# Mutational analysis of a minibinder against a gammaproteobacterial hydrolase

The target was a hydrolase from Gammaproteobacteria, or possibly one domain of it.

Target sequence: MNDSIEHIGTTRLLRIAPQGPALDANGLRDLVGDALGHQAEWIAIPVQRLSPDFFELRSGMAGQWLQMLVNYRLRFAVLGDVSGYRAQSESLDAWITECNRGRDGCFVADWDALQTRLSASAS

Starting binder sequence: SIAEKLLERGGGISIQELIAIAEEVPELSSKEEVEKFAELLEKLAGSSEPYAEIIKKMKEEVKKAKDVKEAKEIVEEALYAMIHIRAMLR

Backbone model:
Amino acid sequence: MNDSIEHIGTTRLLRIAPQGPALDANGLRDLVGDALGHQAEWIAIPVQRLSPDFFELRSGMAGQWLQMLVNYRLRFAVLGDVSGYRAQSESLDAWITECNRGRDGCFVADWDALQTRLSASAS
Amino acid sequence: SIAEKLLERGGGISIQELIAIAEEVPELSSKEEVEKFAELLEKLAGSSEPYAEIIKKMKEEVKKAKDVKEAKEIVEEALYAMIHIRAMLR
């Protein structure tokens, strides 16, 4: 499976292929450019494409990327099992919980779960 | 402390202010000081929904911490989680 442009209702998403190396800070920045070039509103990333440093909040990797997303009015979805990360850090677990309560990003099990979530919040 | 001054001021907390608060944590010298600092953070964040889960978990973990080093790491990690929540707010 390659990277693709997908639609859930009227929402246009850049869906990142699960195959490939873990993305570093530069790779995450490149995804912002790709999303903008395809007029996507969301970037959906399989968890295996994220460096473990993304989940180390003091590394700044996630925070810097999230600031770019906000600046460009983009949102994110992380697809896959994050239970290992959540079990190792109470603050990370809480952050993921709060993300899932909001509208600017989410951590969901898979693409079908993302579809359900975005269809339920469509207006 | 910066956290105390911000509590007296009221209003929201910027990313830069959260970072400045995080820089004060290394100066804490006992677990009791860290526990008081955690209580101050709770008051500062209020009952705001974006920080509620982070604050709850932080307070539970600080009480369980075996020493000041572990307690400080817990508070620092919570502050970074708060910074990430703040970064997502529009």
């Amino acid at each position: 499976m390659n990277d693709s442009i997908e639609h859930i209702g009227t929402t246009r998403l850049l869906r990142i292929a699960p195959q490939g190396p873990a993305l570093d800070a530069n790779g995450l920045r490149d995804l912002v450019g790709d999303a903008l070039g395809h007029q996507a509103e969301w970037i959906a990333i399989p968890v295996q494409r994220l460096s473990p440093d993304f989940f180390e909040l003091r590394s700044g990797m996630a925070g810097q990327w999230l600031q770019m997303l906000v600046n460009y009015r983009l949102r994110f979805a992380v697809l896959g099992d994050v239970s290992g990360y959540r079990a190792q850090s109470e603050s990370l677990d809480a952050w993921i919980t709060e993300c899932n309560r909001g509208r600017d990003g989410c951590f969901v099990a898979d693409w079908d779960a993302l579809q359900t979530r975005l269809s339920a919040s469509a207006s | 402390s910066i956290a105390e001054k911000l509590l007296e001021r009221g209003g929201g907390i910027s990313i830069q202010e959260l970072i400045a608060i995080a820089e004060e944590v290394p100066e804490l010298s006992s677990k009791e000081e860290v526990e008081k600092f955690a209580e101050l953070l709770e008051k500062l964040a209020g009952s705001s929904e974006p920080y509620a889960e982070i604050i709850k978990k932080m307070k539970e973990e600080v009480k369980k911490a075996k020493d000041v080093k572990e307690a400080k790491e817990i508070v620092e990690e919570a502050l970074y989680a708060m910074i990430h929540i703040r970064a997502m707010l529009r």

All structures and outcomes described here were predicted by computation, and none was measured in an experiment.

## 1. Ile54Leu

Ile54Leu left the modelled interface about as good as that of the starting design, which remained the current lead. In binder helix 4, Ile54 had rested against target Ala94, and leucine also reached target Ser91. Small losses at binder Glu53 and Ala87 may have offset this added contact.

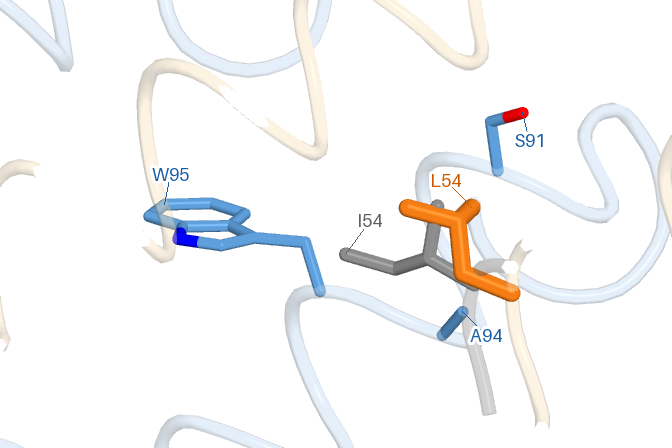
Ile54Leu, with the old side chain in gray, the new one in orange and target Ser91, Ala94 and Trp95 in blue. In every panel, a dashed line is a polar contact in that particular model; some don't hold up in repeat predictions, and the text doesn't count them.

## 2. Ile15Ser/Ile54Leu/Ile74Thr/Arg90Tyr

With Ile15Ser/Ile54Leu/Ile74Thr/Arg90Tyr, the modelled interface deteriorated, and the mutant could not be placed reliably. Binder Ile15, Ile74 and Arg90 had only grazed target Gln67, Ser91 and Val70, respectively, so their contacts explained little. Ile54Leu had been neutral alone, which pointed to the other mutations or to the combination.

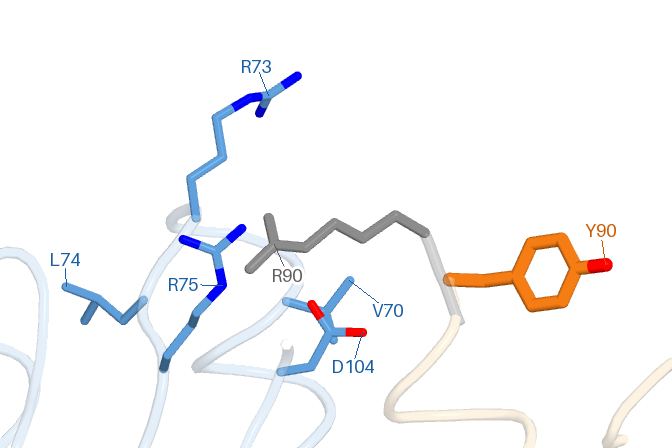
Arg90Tyr, superimposed on the earlier design's pose, near target Val70, Arg73 and Asp104.

## 3. Lys57His/Ile74Thr/Tyr80Asp/Ile85Trp

Lys57His/Ile74Thr/Tyr80Asp/Ile85Trp made the modelled interface deteriorate sharply, leaving no dependable pose. Binder Lys57 had formed salt bridges with target Glu90 and Asp93. In binder helix 5, Tyr80 had lain against target Leu57 and Arg58, and Ile85 against target Trp95 and Glu98. Lost charge pairing, lost aromatic surface and crowding by the new tryptophan were all plausible causes.

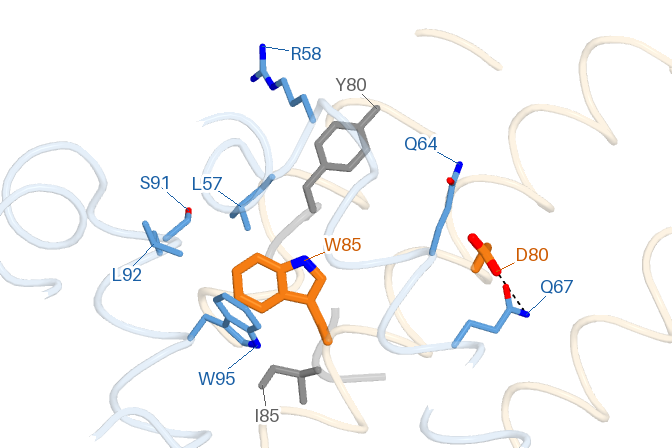
Ile85Trp and Tyr80Asp with target Leu57, Arg58, Gln67 and Trp95.

## 4. Pro50Arg/Glu76Gln/Ile85Ala/Met88Val

In the Pro50Arg/Glu76Gln/Ile85Ala/Met88Val mutant, the modelled interface deteriorated greatly and the binder's position became uncertain. Binder Glu76 had paired with target Arg58, while binder Met88 had reached target Leu66, Cys99 and Asp104. Shortening both Ile85 and Met88 may have left a largely hydrophobic patch underfilled, although neither mutation was isolated.

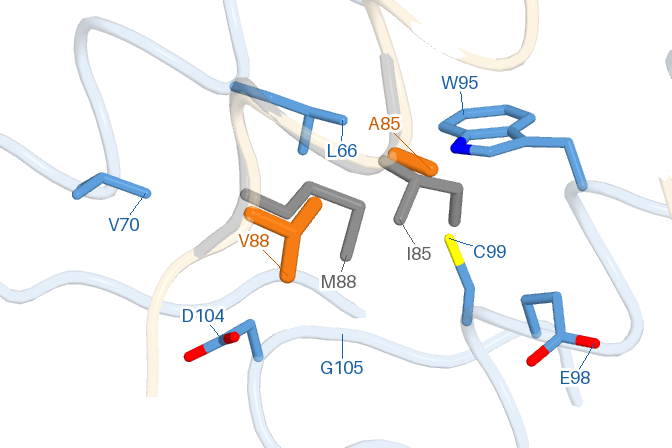
Met88Val and Ile85Ala with target Leu66, Trp95, Glu98 and Cys99.

## 5. Ile54Ala/Tyr80Phe/His84Phe/Met88Val

Ile54Ala/Tyr80Phe/His84Phe/Met88Val caused a large deterioration of the modelled interface, with no trustworthy placement. Binder His84 had sat among target Leu57, Ala62, Gly63 and Trp95, hydrogen bonding to the Gly63 backbone. A phenylalanine side chain cannot make that bond, and the smaller residues at binder positions 54 and 88 may also have cost packing.

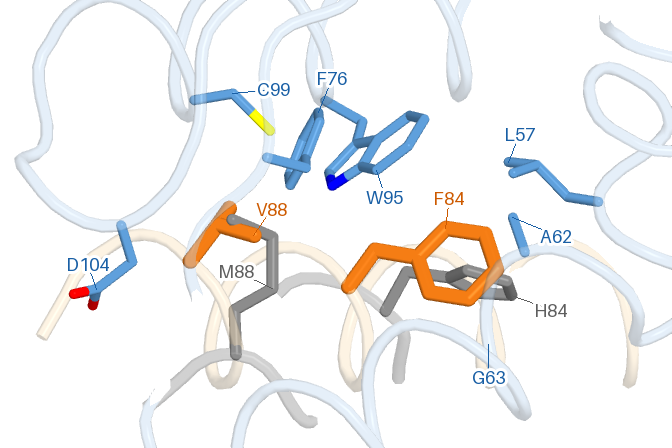
Met88Val and His84Phe with target Leu57, Gly63, Trp95 and Cys99.

## 6. Pro50Ala

After Pro50Ala, the modelled interface was essentially unchanged, and the mutation was not kept. Proline and alanine in this binder loop both merely brushed target Glu98. Binder Glu53 lost its packing against the same glutamate at no evident cost.

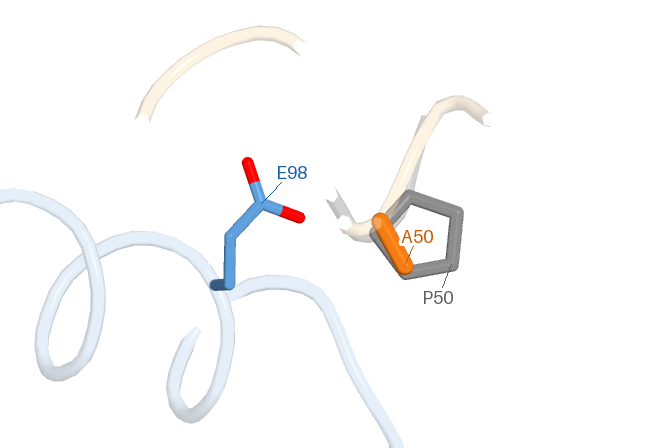
Pro50Ala beside target Glu98.

## 7. Glu77Thr/Tyr80Asp/Met88Leu/Leu89Ile

With Glu77Thr/Tyr80Asp/Met88Leu/Leu89Ile, the modelled interface deteriorated severely, and no reliable complex emerged. Binder Glu77 had hydrogen bonded to target Ser89, whereas binder Leu89 had lacked a steady partner. Because the packing residues Tyr80 and Met88 of the binder changed too, the loss could not be assigned to one position.

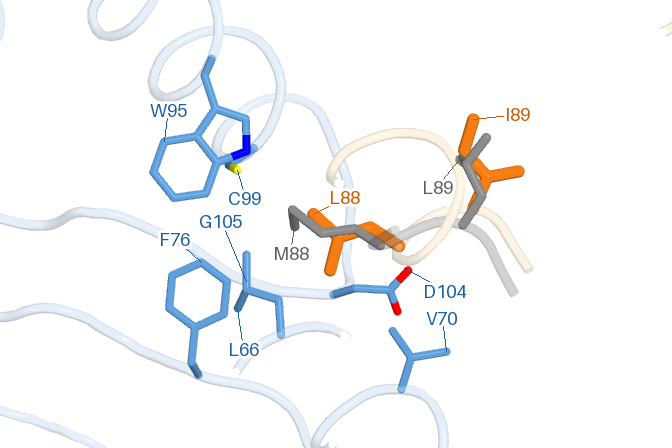
Met88Leu and Leu89Ile with target Leu66, Val70, Trp95 and Cys99.

## 8. Glu77Tyr

Glu77Tyr alone made the modelled interface deteriorate sharply. It replaced the binder glutamate that had bonded to target Ser89 with a bulky aromatic residue. The ring may have been too large for this part of helix 5, but the pose was too uncertain to confirm a clash.

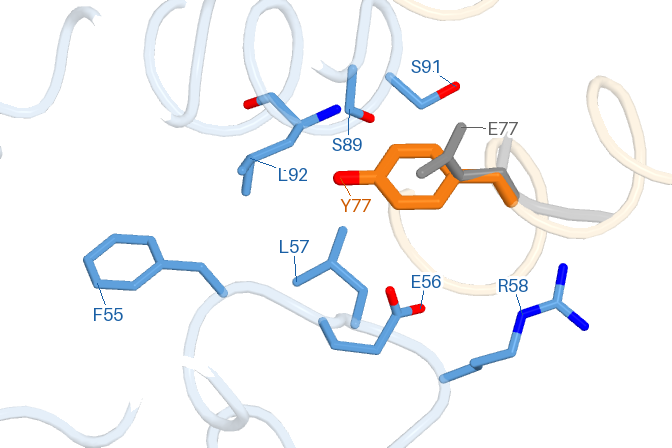
Glu77Tyr, overlaid on the earlier design's pose, near target Leu57, Arg58, Ser89 and Ser91.

## 9. Ala81Arg

Ala81Arg led to a severe deterioration of the modelled interface, and the binder had no convincing placement. Its Ala81 methyl group had fitted directly against target Ser91. Such a close approach between helices probably left no room for a long, charged side chain.

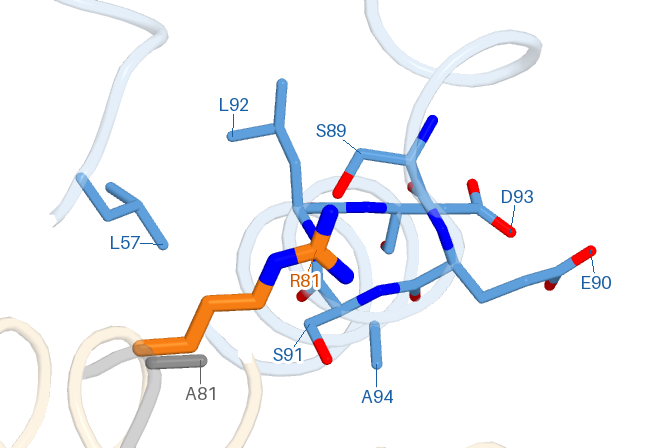
Ala81Arg, superimposed on the earlier design's pose, near target Leu57, Ser91 and Leu92.

## 10. Pro50Glu/Glu53Asp/Glu76Gln/Met88Glu

For Pro50Glu/Glu53Asp/Glu76Gln/Met88Glu, the modelled interface deteriorated greatly, without a dependable pose. The mutant added negative charge near target Glu98 and Asp104 and removed the charge that had paired with target Arg58. A carboxylate would probably also be poorly accommodated where binder Met88 had touched target Leu66 and Cys99, though these effects were not separated.

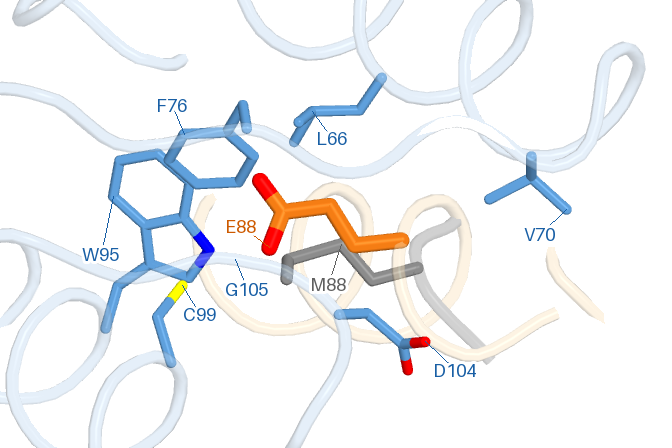
Met88Glu, overlaid on the earlier design's pose, near target Leu66, Cys99 and Asp104.

## 11. Glu61Asn/Ala81Trp/His84Val/Arg90Trp

Glu61Asn/Ala81Trp/His84Val/Arg90Trp produced a large deterioration of the modelled interface and an unresolved binding geometry. Tryptophan added bulk where binder Ala81 had met target Ser91, and valine could not reproduce the hydrogen bond from binder His84 to target Gly63. Either could have contributed, as could the other two mutations.

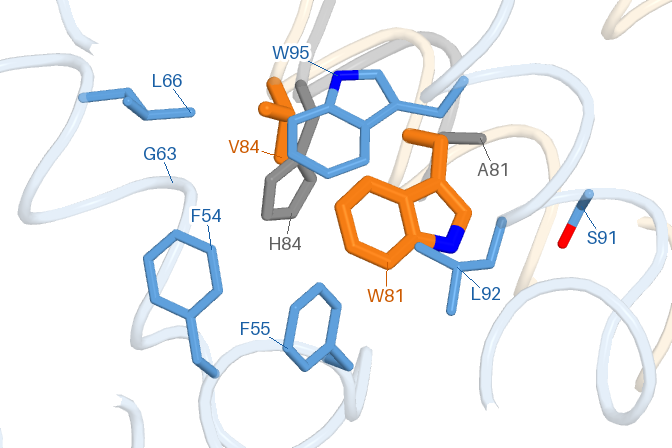
Ala81Trp and His84Val with target Gly63, Leu66, Ser91 and Trp95.

## 12. Glu49Asn

With Glu49Asn, the modelled interface held level, so the starting design remained the current lead. Binder Glu49 had only skimmed target Glu98, and asparagine found no steady partner. Binder Glu53 and Ile85 lost packing against target Glu98 and Trp95, respectively. Simply removing this loop charge brought no net benefit.

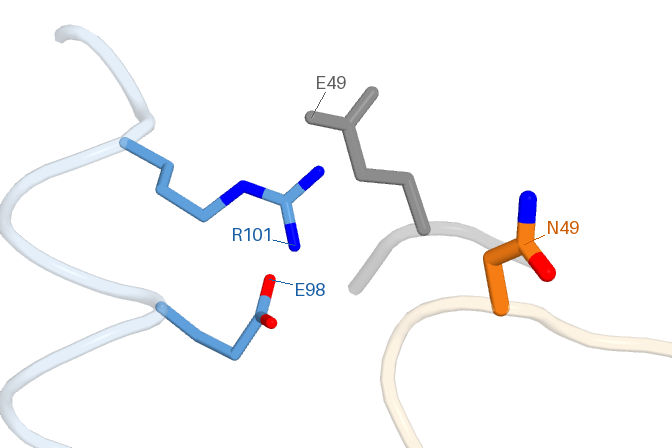
Glu49Asn with target Glu98 and Arg101.

## 13. Glu61Gln

Glu61Gln improved the modelled interface, and this mutant became the current lead. In binder helix 4, Glu61 had pressed against target Glu90, bringing two negative charges together. Glutamine, similar in size but neutral, kept the packing, so the gain most likely came from relieving repulsion.

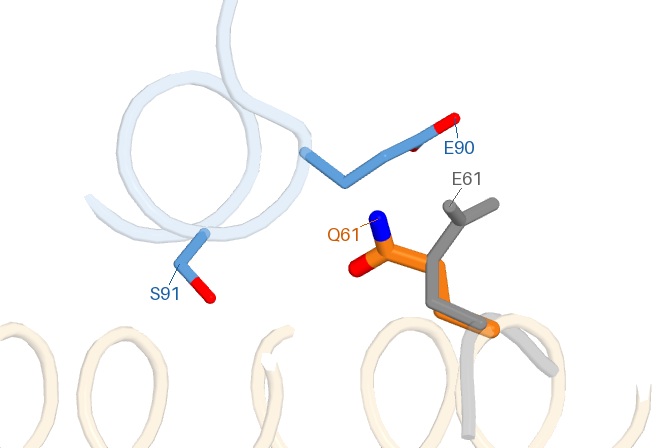
Glu61Gln with target Glu90 and Ser91.

## 14. Glu77Ala/Tyr80Phe/Ala81Arg/Ala87Leu

When Glu77Ala/Tyr80Phe/Ala81Arg/Ala87Leu was added to the current lead, the modelled interface deteriorated severely and the pose became unreliable. Ala81Arg, opposite target Ser91, had been very damaging alone and may have sufficed here. It obscured the other effects, including that of enlarging binder Ala87 beside target Gln67.

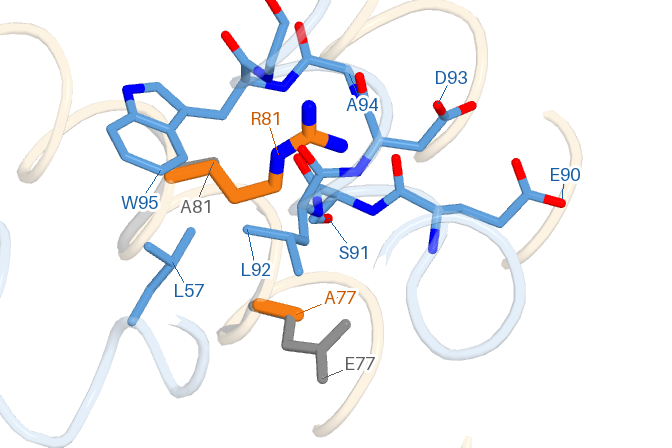
Ala81Arg and Glu77Ala, superimposed on the earlier design's pose, near target Leu57, Ser91 and Trp95.

## 15. Ala78Gln

Ala78Gln caused the modelled interface to deteriorate greatly, leaving the binder's placement in doubt. Binder Ala78 had hydrogen bonded through its backbone to target Ser91. Glutamine has the same backbone, so its longer side chain presumably hindered the close approach that this bond required.

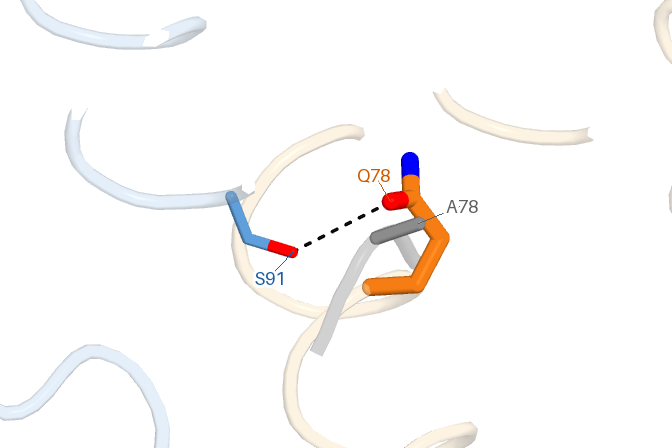
Ala78Gln beside target Ser91.

## 16. Glu49Arg/Ala52Ser/Glu77Ser/His84Asn

With Glu49Arg/Ala52Ser/Glu77Ser/His84Asn, the modelled interface improved greatly, and all four mutations joined Glu61Gln in the current lead.

Binder Glu49 and Ala52 had scarcely reached target Glu98. The new Arg49 formed a salt bridge with that glutamate, hydrogen bonded to its backbone and lay against target Arg101. Binder Ser52 engaged the same glutamate through both backbone and side chain.

In binder helix 5, Asn84 kept the bond to the target Gly63 backbone and added one to that of target Leu57, while still packing against target Leu57 and Trp95. An amide is well suited to bridging exposed backbone groups. Binder Ser77 gave up the bond to target Ser89, suggesting that the earlier Glu77Tyr result reflected bulk more than the loss of that bond.

Elsewhere, binder Ile54 and Ala87 gained contact with target Glu98 and Gly63, respectively, and binder Lys57 stopped packing against target Glu90. The new polar contacts plausibly explained the gain, but no single mutation could be credited.

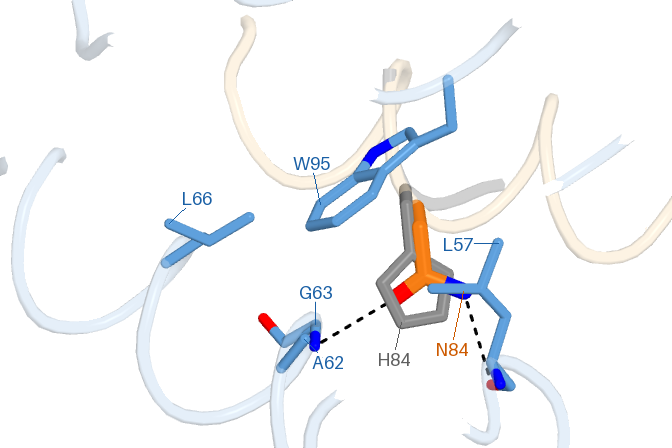
His84Asn with target Leu57, Ala62, Gly63, Leu66 and Trp95.

## 17. Ile85Arg

Ile85Arg made the modelled interface deteriorate sharply relative to the current lead, and no credible pose remained. Binder Ile85 had covered target Trp95 and Glu98. Although arginine could in principle pair with the glutamate, the site appeared to need compact hydrophobic packing more than an opposite charge.

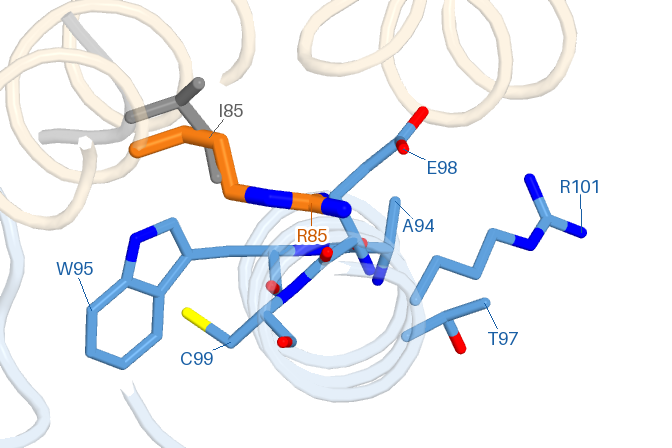
Ile85Arg, overlaid on the earlier design's pose, near target Trp95, Glu98 and Cys99.

## 18. Tyr80Asp

With Tyr80Asp, the modelled interface deteriorated, and the current lead was retained. Aspartate stayed against target Arg58 and gained a salt bridge to it, but lost the tyrosine's contact with target Leu57. Binder Ile85 gained packing against target Cys99, while binder Ile15 lost it against target Gln67. The new charge pair apparently did not compensate for the missing aromatic ring.

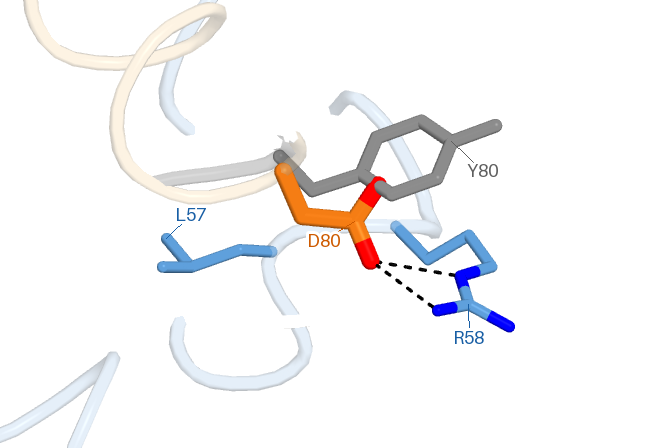
Tyr80Asp with target Leu57 and Arg58.

## Final design and target preferences

The best design carried Glu49Arg/Ala52Ser/Glu61Gln/Glu77Ser/His84Asn. Its interface was confidently predicted and greatly improved over that of the starting design.

Final binder sequence: SIAEKLLERGGGISIQELIAIAEEVPELSSKEEVEKFAELLEKLAGSSRPYSEIIKKMKEQVKKAKDVKEAKEIVESALYAMINIRAMLR

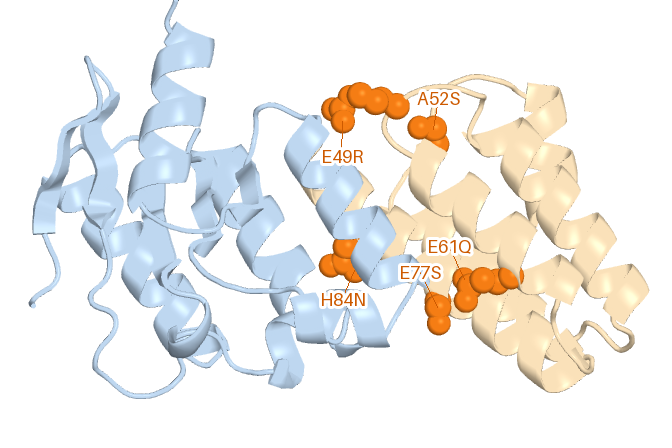
The whole final complex, with the target in pale blue, the binder in pale orange and side chains that differ from the start as orange spheres.

The predictions favored an interface carried by one face of binder helix 5. Its nonpolar contacts came from aromatic Tyr80 against target Leu57 and Arg58, compact Ile85 against target Trp95, and long, flexible Met88 against target Leu66 and Cys99. Binder position 84 was well served by a polar residue able to bond to the target backbone. Positions 84 and 88 were only changed alongside others, so their preferences were less certain.

Along binder helix 4 and the preceding loop, the predictions favored complementing the target's acidic surface. This meant neutral Gln61 beside target Glu90 and, as part of a combined change, positive Arg49 and hydrogen-bonding Ser52 at target Glu98. Binder position 54 accepted either isoleucine or leucine.

The predictions disfavored like charge at binder position 61, and charged replacements for Tyr80 or Ile85 even with an opposite charge nearby. They also argued against bulk at binder positions 77, 78 and 81, where the best design used serine or alanine close to target Ser91.